Fitting a helical minibinder to the aromatic loops of a lectin

How do you hold a protein by its loops? The target here is a jacalin-type lectin domain-containing protein from Rosoideae, and the site exposes aromatic side chains on loops, with polar and charged groups close by. A binder has to cover those rings without stranding the polar groups away from water. Ours is a 68-residue minibinder that approaches with two helices. Every structure and binding outcome here is a prediction from a modeled interface, and none is measured.

Target sequence: MSLKDSGEKKPLKLGPFGSENAGESFDDGIHSTVRQLVISYDSSNVNFIQIEYEDNGSSFWSDKHGQRQDNNYIDTIKLDYPYEYLTSVHGKYIKFWRFPTYICSLTFRSNKKCYGPYGDEGGLGKYFSIQVPGNMIVGFHGRVSLFMNIRALGAYLKPLDPNRNEKYNPSKVLEVVPALRNRPEPLRPAGCPSQTNLRKKQDDDEDNKQLSCIIAGNQVRGNEGDRNGGFTVGNTYINTHYYYPEKFNKAM

Starting binder: EISDEELKVIVYNVRGFAAEEDRKELIDILRDAIKAGIITEGQYDILIDAFDNKAKFDDEILKALASA

Folding the sequences together gives this model.
């Protein structure tokens, strides 16, 4: 039947960005909020995402969108519910010749932190963003292959409840939580539990400086990127080659 | 003649076709890629063999592709 009764606020559906026809579509629908995300990735690709949603005090996990691959990293984003909520997703997809398009990089931003980037940080690919000022992300949809890549990603957004206690501050510098792949691994004692045994692949990638940190707004305070044009995080001017101008005008 | 980064894109797409079990479409695309000069017949052979044998697409395959 219909996903949700829209008697209160009508959510916006943005995207999907990526392939129009590769893989199979998925649609998690619209929920009250996102509680957690699990992301599997390597140096070149995002392999799957899985989202814990909440509705009316009850939480549940989505299907795994995509598939785990050998030699990948798995990170968990745990939002500090109810104070932290997801505000935007930024990413890249690769379109090469006649091969089906796939999502190669994702970054997730909340009102408090910027998580990622996860996946490829190289030069190929076209950037996209999913955000609407004053809104929060409440669902994901897209396209996936059963054993491989996310082929396209989109999201549902709804306006923030005006009774949320803190005023939105678009100038606030957000803490960056880098992907596990990009964190230095300190020497650890033998008894220390750690996610590091999930990091089987150690790509020494010097290009971990990231447009997604810039996209997250921490780095582009009042300026533009010199080579790829400017990025403005607050209002969707996030574009290098494949600009998404319809962020505020969905019909485009 | 394509870059190593572009070869990685091809490898990741071949993995996607294996998961979708669409061998005919993969062969059609790769044969057209030979005609377009994007890959060589040697590279095609390596990719199809890896697809058919469910090989692990790793650095050894990338090295073999770069030398073919």
């Amino acid at each position: 039947m219909s996903l949700k009764d829209s008697g209160e606020k009508k959510p916006l559906k943005l995207g999907p960005f990526g392939s129009e026809n590769a893989g199979e579509s998925f649609d998690d629908g619209i929920h009250s909020t996102v509680r957690q995300l699990v992301i599997s990735y390597d140096s070149s690709n995002v392999n799957f995402i899985q989202i814990e949603y909440e509705d009316n005090g009850s939480s549940f996990w989505s299907d795994k969108h995509g598939q785990r691959q050998d030699n990948n990293y798995i990170d968990t984003i745990k939002l500090d519910y109810p104070y932290e909520y997801l505000t935007s997703v930024h990413g890249k997809y690769i379109k090469f010749w006649r091969f089906p398009t796939y999502i190669c990089s994702l970054t997730f931003r909340s009102n408090k932190k910027c998580y990622g980037p996860y996946g490829d940080e190289g030069g190929l690919g076209k950037y996209f963003s999913i955000q609407v000022p004053g809104n929060m992300i409440v669902g994901f949809h897209g396209r996936v292959s059963l054993f491989m890549n996310i082929r396209a990603l989109g999201a549902y957004l709804k306006p923030l409840d005006p009774n949320r206690n803190e005023k939105y501050n678009p100038s606030k510098v957000l803490e960056v939580v880098p992907a596990l792949r990009n964190r230095p691994e300190p020497l650890r004692p033998a008894g220390c539990p750690s996610q590091t045994n999930l990091r089987k692949k150690q790509d020494d990638d010097e290009d971990n400086k990231q447009l997604s940190c810039i996209i997250a707004g921490n780095q582009v305070r009042g300026n533009e990127g010199d080579r790829n044009g400017g990025f403005t995080v607050g209002n969707t001017y996030i574009n290098t080659h494949y600009y998404y101008p319809e962020k505020f005008n969905k019909a485009m | 003649e394509i870059s190593d980064e572009e070869l990685k894109v091809i490898v990741y797409n071949v993995r996607g076709f294996a998961a979708e079990e669409d061998r005919k479409e993969l062969i059609d695309i790769l044969r057209d890629a030979i005609k377009a000069g994007i890959i060589t017949e040697g590279q095609y052979d390596i990719l199809i063999d890896a697809f058919d044998n469910k090989a692990k697409f790793d650095d050894e395959i990338l090295k073999a592709l770069a030398s073919a």

In the starting model, the binder's first helix runs past the target's I94, F96, F99 and Y102, while its second meets W97, R98 and F99. Each candidate mutates the running best, initially this starting binder.

1. What do F17Y and E20D do in the first helix? Predicted binding is about the same. F17 rests against the target's P100, which tyrosine only grazes, and the shorter D20 loses the hydrogen bond from E20 to the target's S145. Small gains elsewhere may compensate. The starting binder stays.

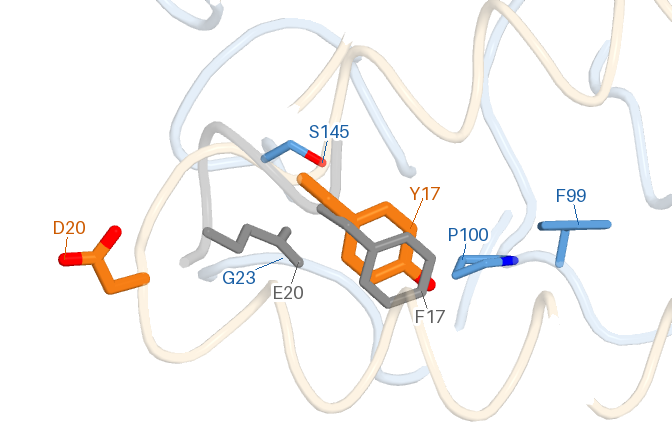
F17Y and E20D near the target's F99, P100 and S145, with old side chains in gray, new ones in orange and target residues in blue. In every panel, a dashed line is a polar contact in that particular model; the text counts only contacts that most of the models share.

2. How about E5T with F17V, also in the first helix? The model sees no real change in affinity. Threonine keeps contact with the target's L124 and removes a negative charge near its D120, while valine leaves P100 and just brushes F147. The effects may cancel, and neither mutation is kept.

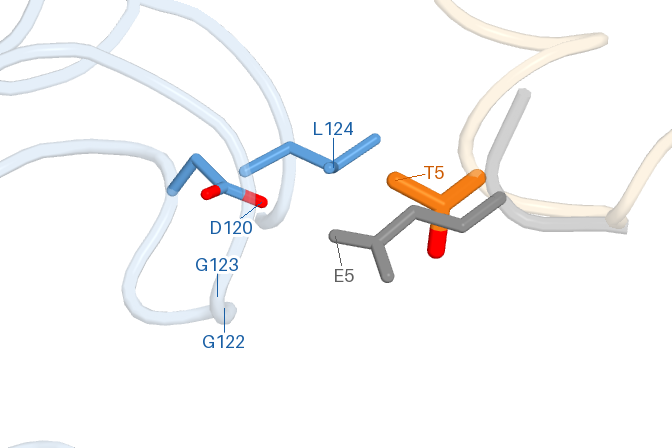
E5T beside the target's D120, G123 and L124.

3. What happens with N13F and D32W, one on each helix? The candidate is predicted to bind worse and has no reliable pose. N13 touches the target's F99 and hydrogen-bonds to R151, and D32 forms a salt bridge with R98. Neither ring can reproduce those polar interactions, though either mutation could be responsible.

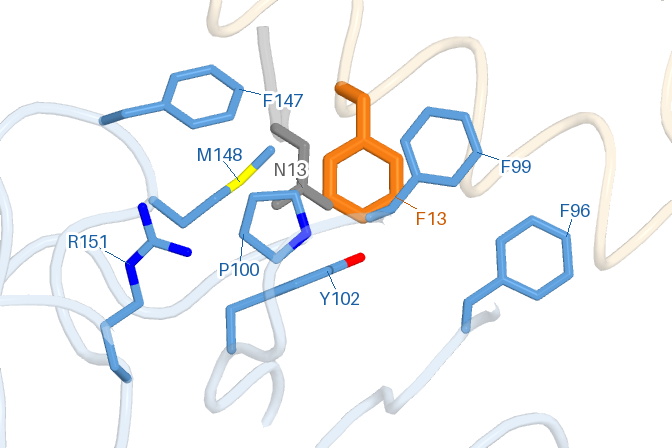
N13F among the target's F99, P100, Y102 and R151.

4. And V9L with N13R? This pair is expected to reduce affinity sharply, and the model cannot place the binder with confidence. V9 normally sits against the target's I94 and F96, where leucine's different branching may fit poorly. Arginine could also bring a positive charge close to the target's R151.

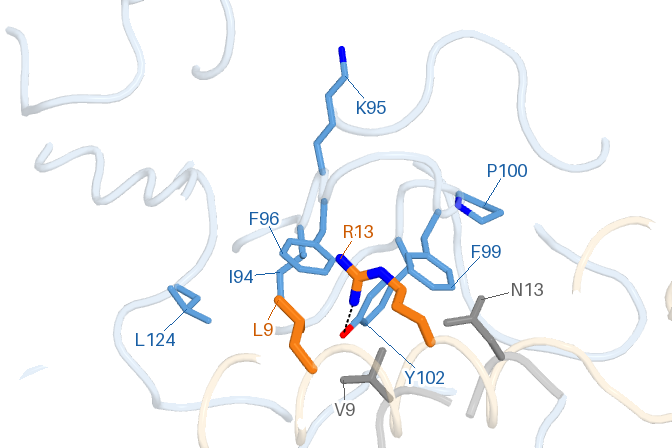
N13R and V9L by the target's I94, F96, F99 and Y102.

5. What comes of V9I and I38M? Predicted binding holds level. I9 keeps valine's contacts with the target's I94 and F96. In a binder loop, M38 retains the target's W97 and also reaches F96 and F248, but binder L30 loses touch with F99. The running best is unchanged.

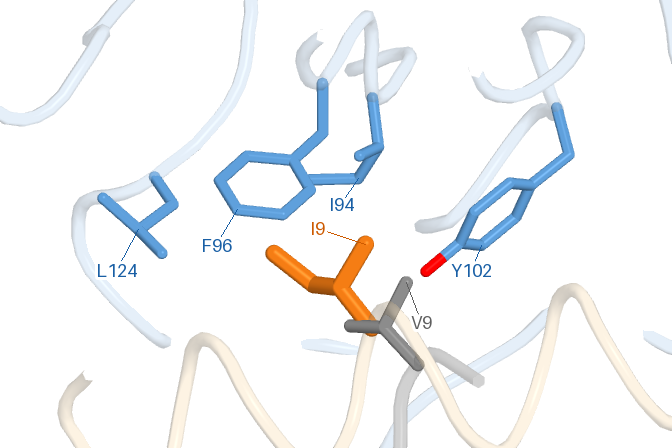
V9I next to the target's I94, F96, Y102 and L124.

6. Does the loop mutation K56N matter? By the model, it makes little difference. Lysine only skims the target's D70 and N71, and asparagine makes no lasting contact, so there seems to be little to lose here. The mutation is set aside.

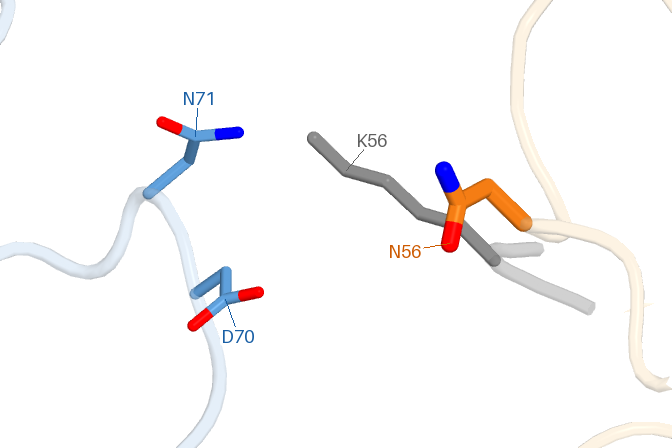
K56N near the target's D70 and N71.

7. What does L30V do in the second helix? It is predicted to diminish binding, leaving no dependable pose. L30 leans on the target's F99. Valine is shorter and less suited to helices, so it may miss the ring or unsettle the binder's own packing.

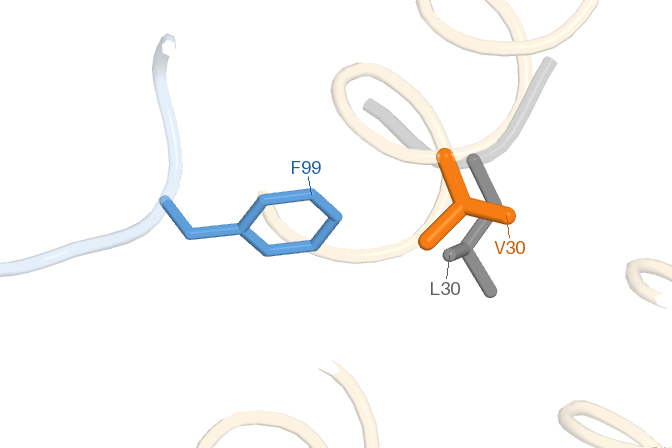
L30V beside the target's F99.

8. How do V9A and I29A fare? The candidate is less likely to bind, by the model, and its placement is uncertain. V9 covers the target's I94 and F96, while I29 in the second helix covers W97 and F99. Two alanines probably leave too little nonpolar surface against these residues.

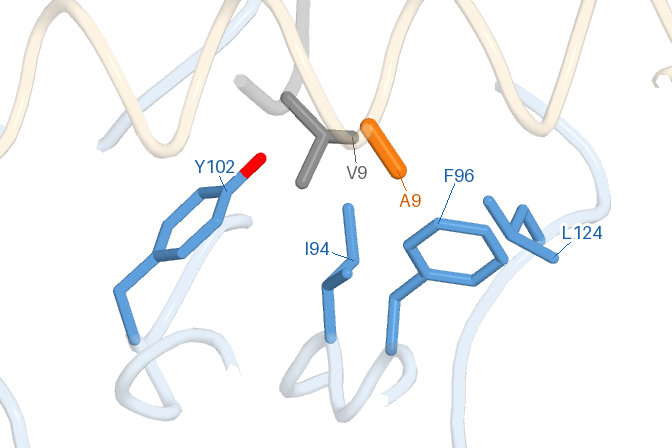
V9A facing the target's I94, F96, Y102 and L124.

9. What about L30I with I38P? The pair is predicted to bind far worse, with no convincing pose. L30 and I38 meet the target's F99 and W97, respectively. Isoleucine branches next to the backbone, like the valine tried at position 30, and proline could reshape the binder's loop. Their effects cannot be separated.

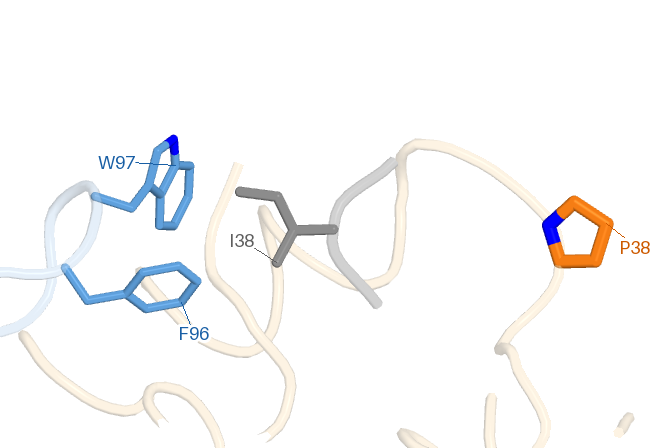
I38P near the target's F96 and W97, with the variant laid onto the earlier design's pose.

10. Where do E5Q and N13D lead? They are expected to reduce affinity, and no trustworthy pose emerges. Glutamine removes the like-charge pairing with the target's D120, and aspartate could in principle pair with R151. The earlier contacts do not explain the loss, though burying a charge against the target's F99 might be costly.

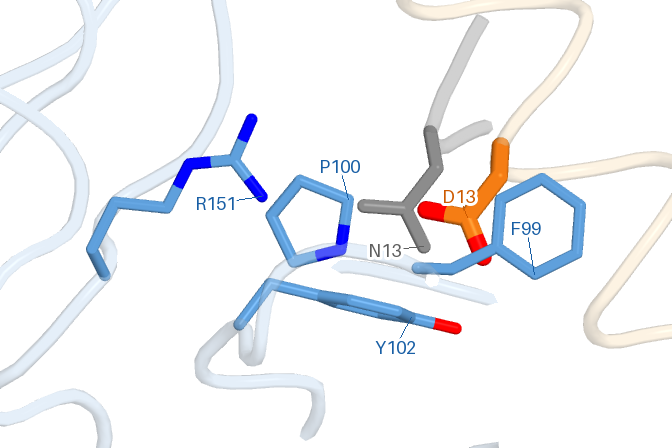
N13D among the target's F99, P100, Y102 and R151.

11. What is the effect of V9F and A33V? The model rates this candidate much less likely to bind and cannot settle on a pose. V9 lies against the target's I94 and F96, and A33, in the second helix, against W97. Both replacements add bulk, so crowding at either spot is plausible.

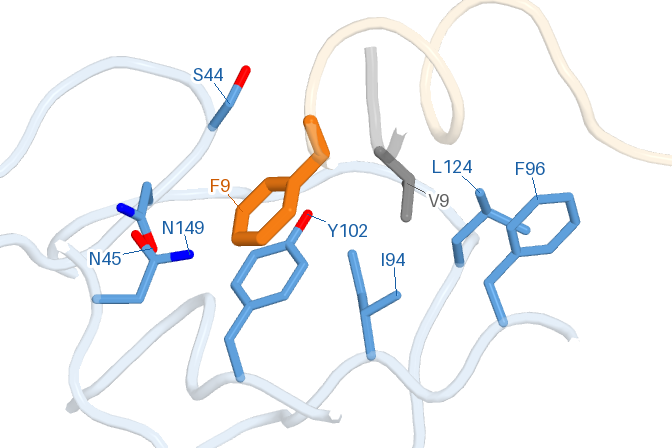
V9F near the target's I94, F96, Y102 and L124, with the variant laid onto the earlier design's pose.

12. Does K56M change anything? Expected affinity stays about where it was. Methionine removes the charge and makes only glancing contact with the target's D70. As with asparagine, this suggests a peripheral position, and the starting binder remains the running best.

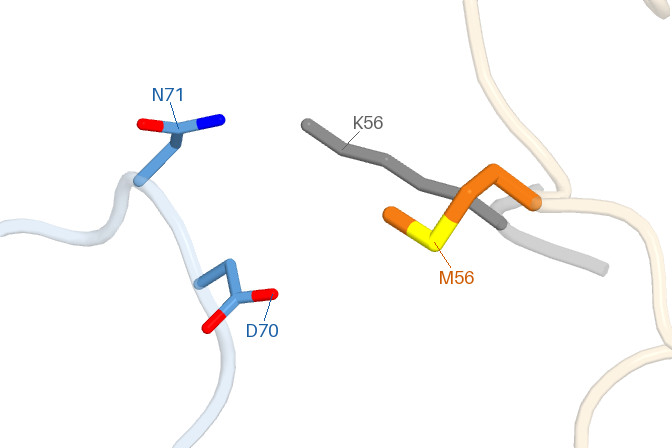
K56M near the target's D70 and N71.

13. How does N13S combine with A19M in the first helix? The pair is predicted to bind about as well as the running best. S13 touches the target's F99, P100 and Y102, hydrogen-bonds to the backbone of P100, and uses its own backbone to bond to R151. M19 meets the target's F147, as alanine does. Both seem tolerated, but neither is kept.

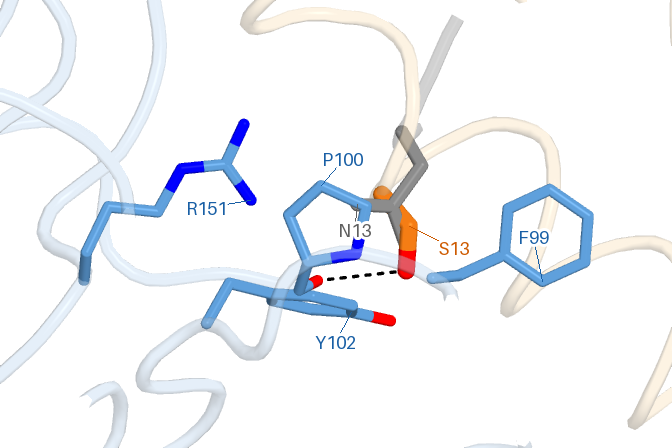
N13S among the target's F99, P100, Y102 and R151.

14. What does Y12H do in the first helix? It is predicted to boost binding. Tyrosine lies against the target's S44 and Y102. Histidine keeps Y102, meets N45 and M148, and hydrogen-bonds to N149, so a smaller ring with polar nitrogens appears to suit this partly polar patch. Binder F17 and E20 also pick up the target's F99 and F147, respectively, while L30 loses F99. This becomes the running best.

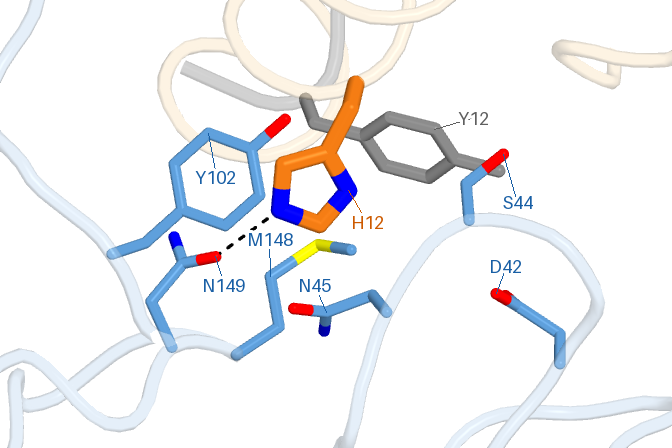
Y12H among the target's S44, N45, Y102, M148 and N149.

15. With H12 in place, what do N13H and R15K do? Predicted binding is essentially unchanged. N13 touches the target's F99, and histidine adds P100 and Y102. Lysine, however, gives up the salt bridge from R15 to the target's D42 and most of the contact with M148. The gain may offset the loss, and only Y12H carries forward.

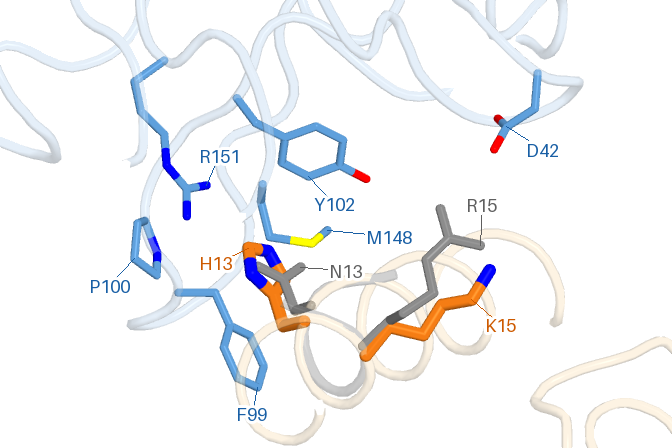
N13H and R15K near the target's D42, F99, P100, Y102 and M148.

16. What follows from V9I with D32G? The pair is expected to enhance affinity greatly. I9 keeps the target's I94 and F96 and extends to L124. G32 gives up the salt bridge to the target's R98 and only grazes W97 and R98, but binder D28 pairs with R98 in this model. A snugger I9 or extra room for the target's loop could explain the gain. Neither is tested alone, and V9I gave no predicted gain alongside I38M. Both mutations are kept.

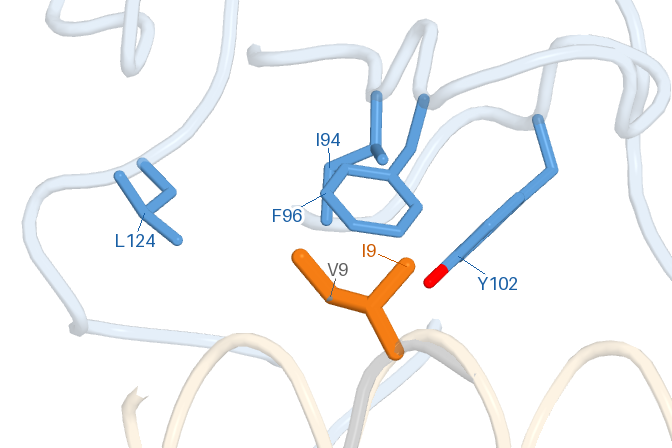
V9I against the target's I94, F96, Y102 and L124, with the old binder laid onto the new pose.

The best design overall carries V9I, Y12H and D32G. It is predicted to bind far better than the start, with a confidently modeled interface.

Final binder: EISDEELKIIVHNVRGFAAEEDRKELIDILRGAIKAGIITEGQYDILIDAFDNKAKFDDEILKALASA

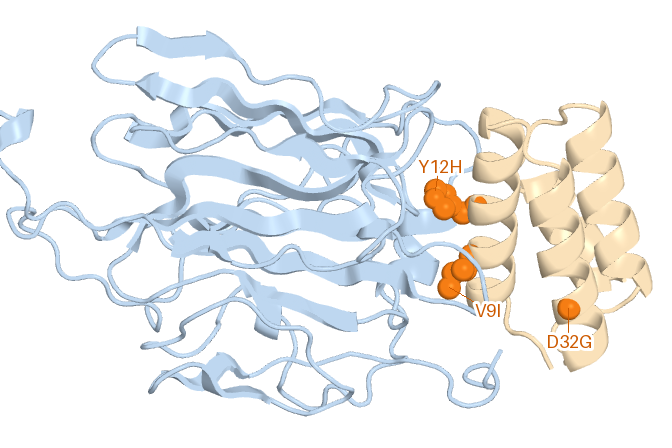
The final complex, with the target in pale blue, the binder in pale orange and side chains that differ from the start as orange spheres.

So what does this target want? The predictions favor close nonpolar cover for its F96, W97 and F99, supplied by binder I9, I10, F17, I29, A33, A36 and I38. Position 9 does best with isoleucine or valine, and position 30 with leucine, even though it no longer touches F99. At position 12, histidine offers both a ring against the target's Y102 and a hydrogen bond to N149. Position 13 accepts the modestly sized, neutral polar residues asparagine, serine and histidine. At the edges, binder R15 and D28 pair with the target's D42 and R98, position 32 can be glycine, and position 56 matters little.

The predictions argue against valine or isoleucine at position 30. Other warnings come only from paired mutations and are less certain: alanine, leucine or phenylalanine at 9, a charge or a large hydrophobic ring at 13, alanine at 29, tryptophan at 32, valine at 33 and proline at 38.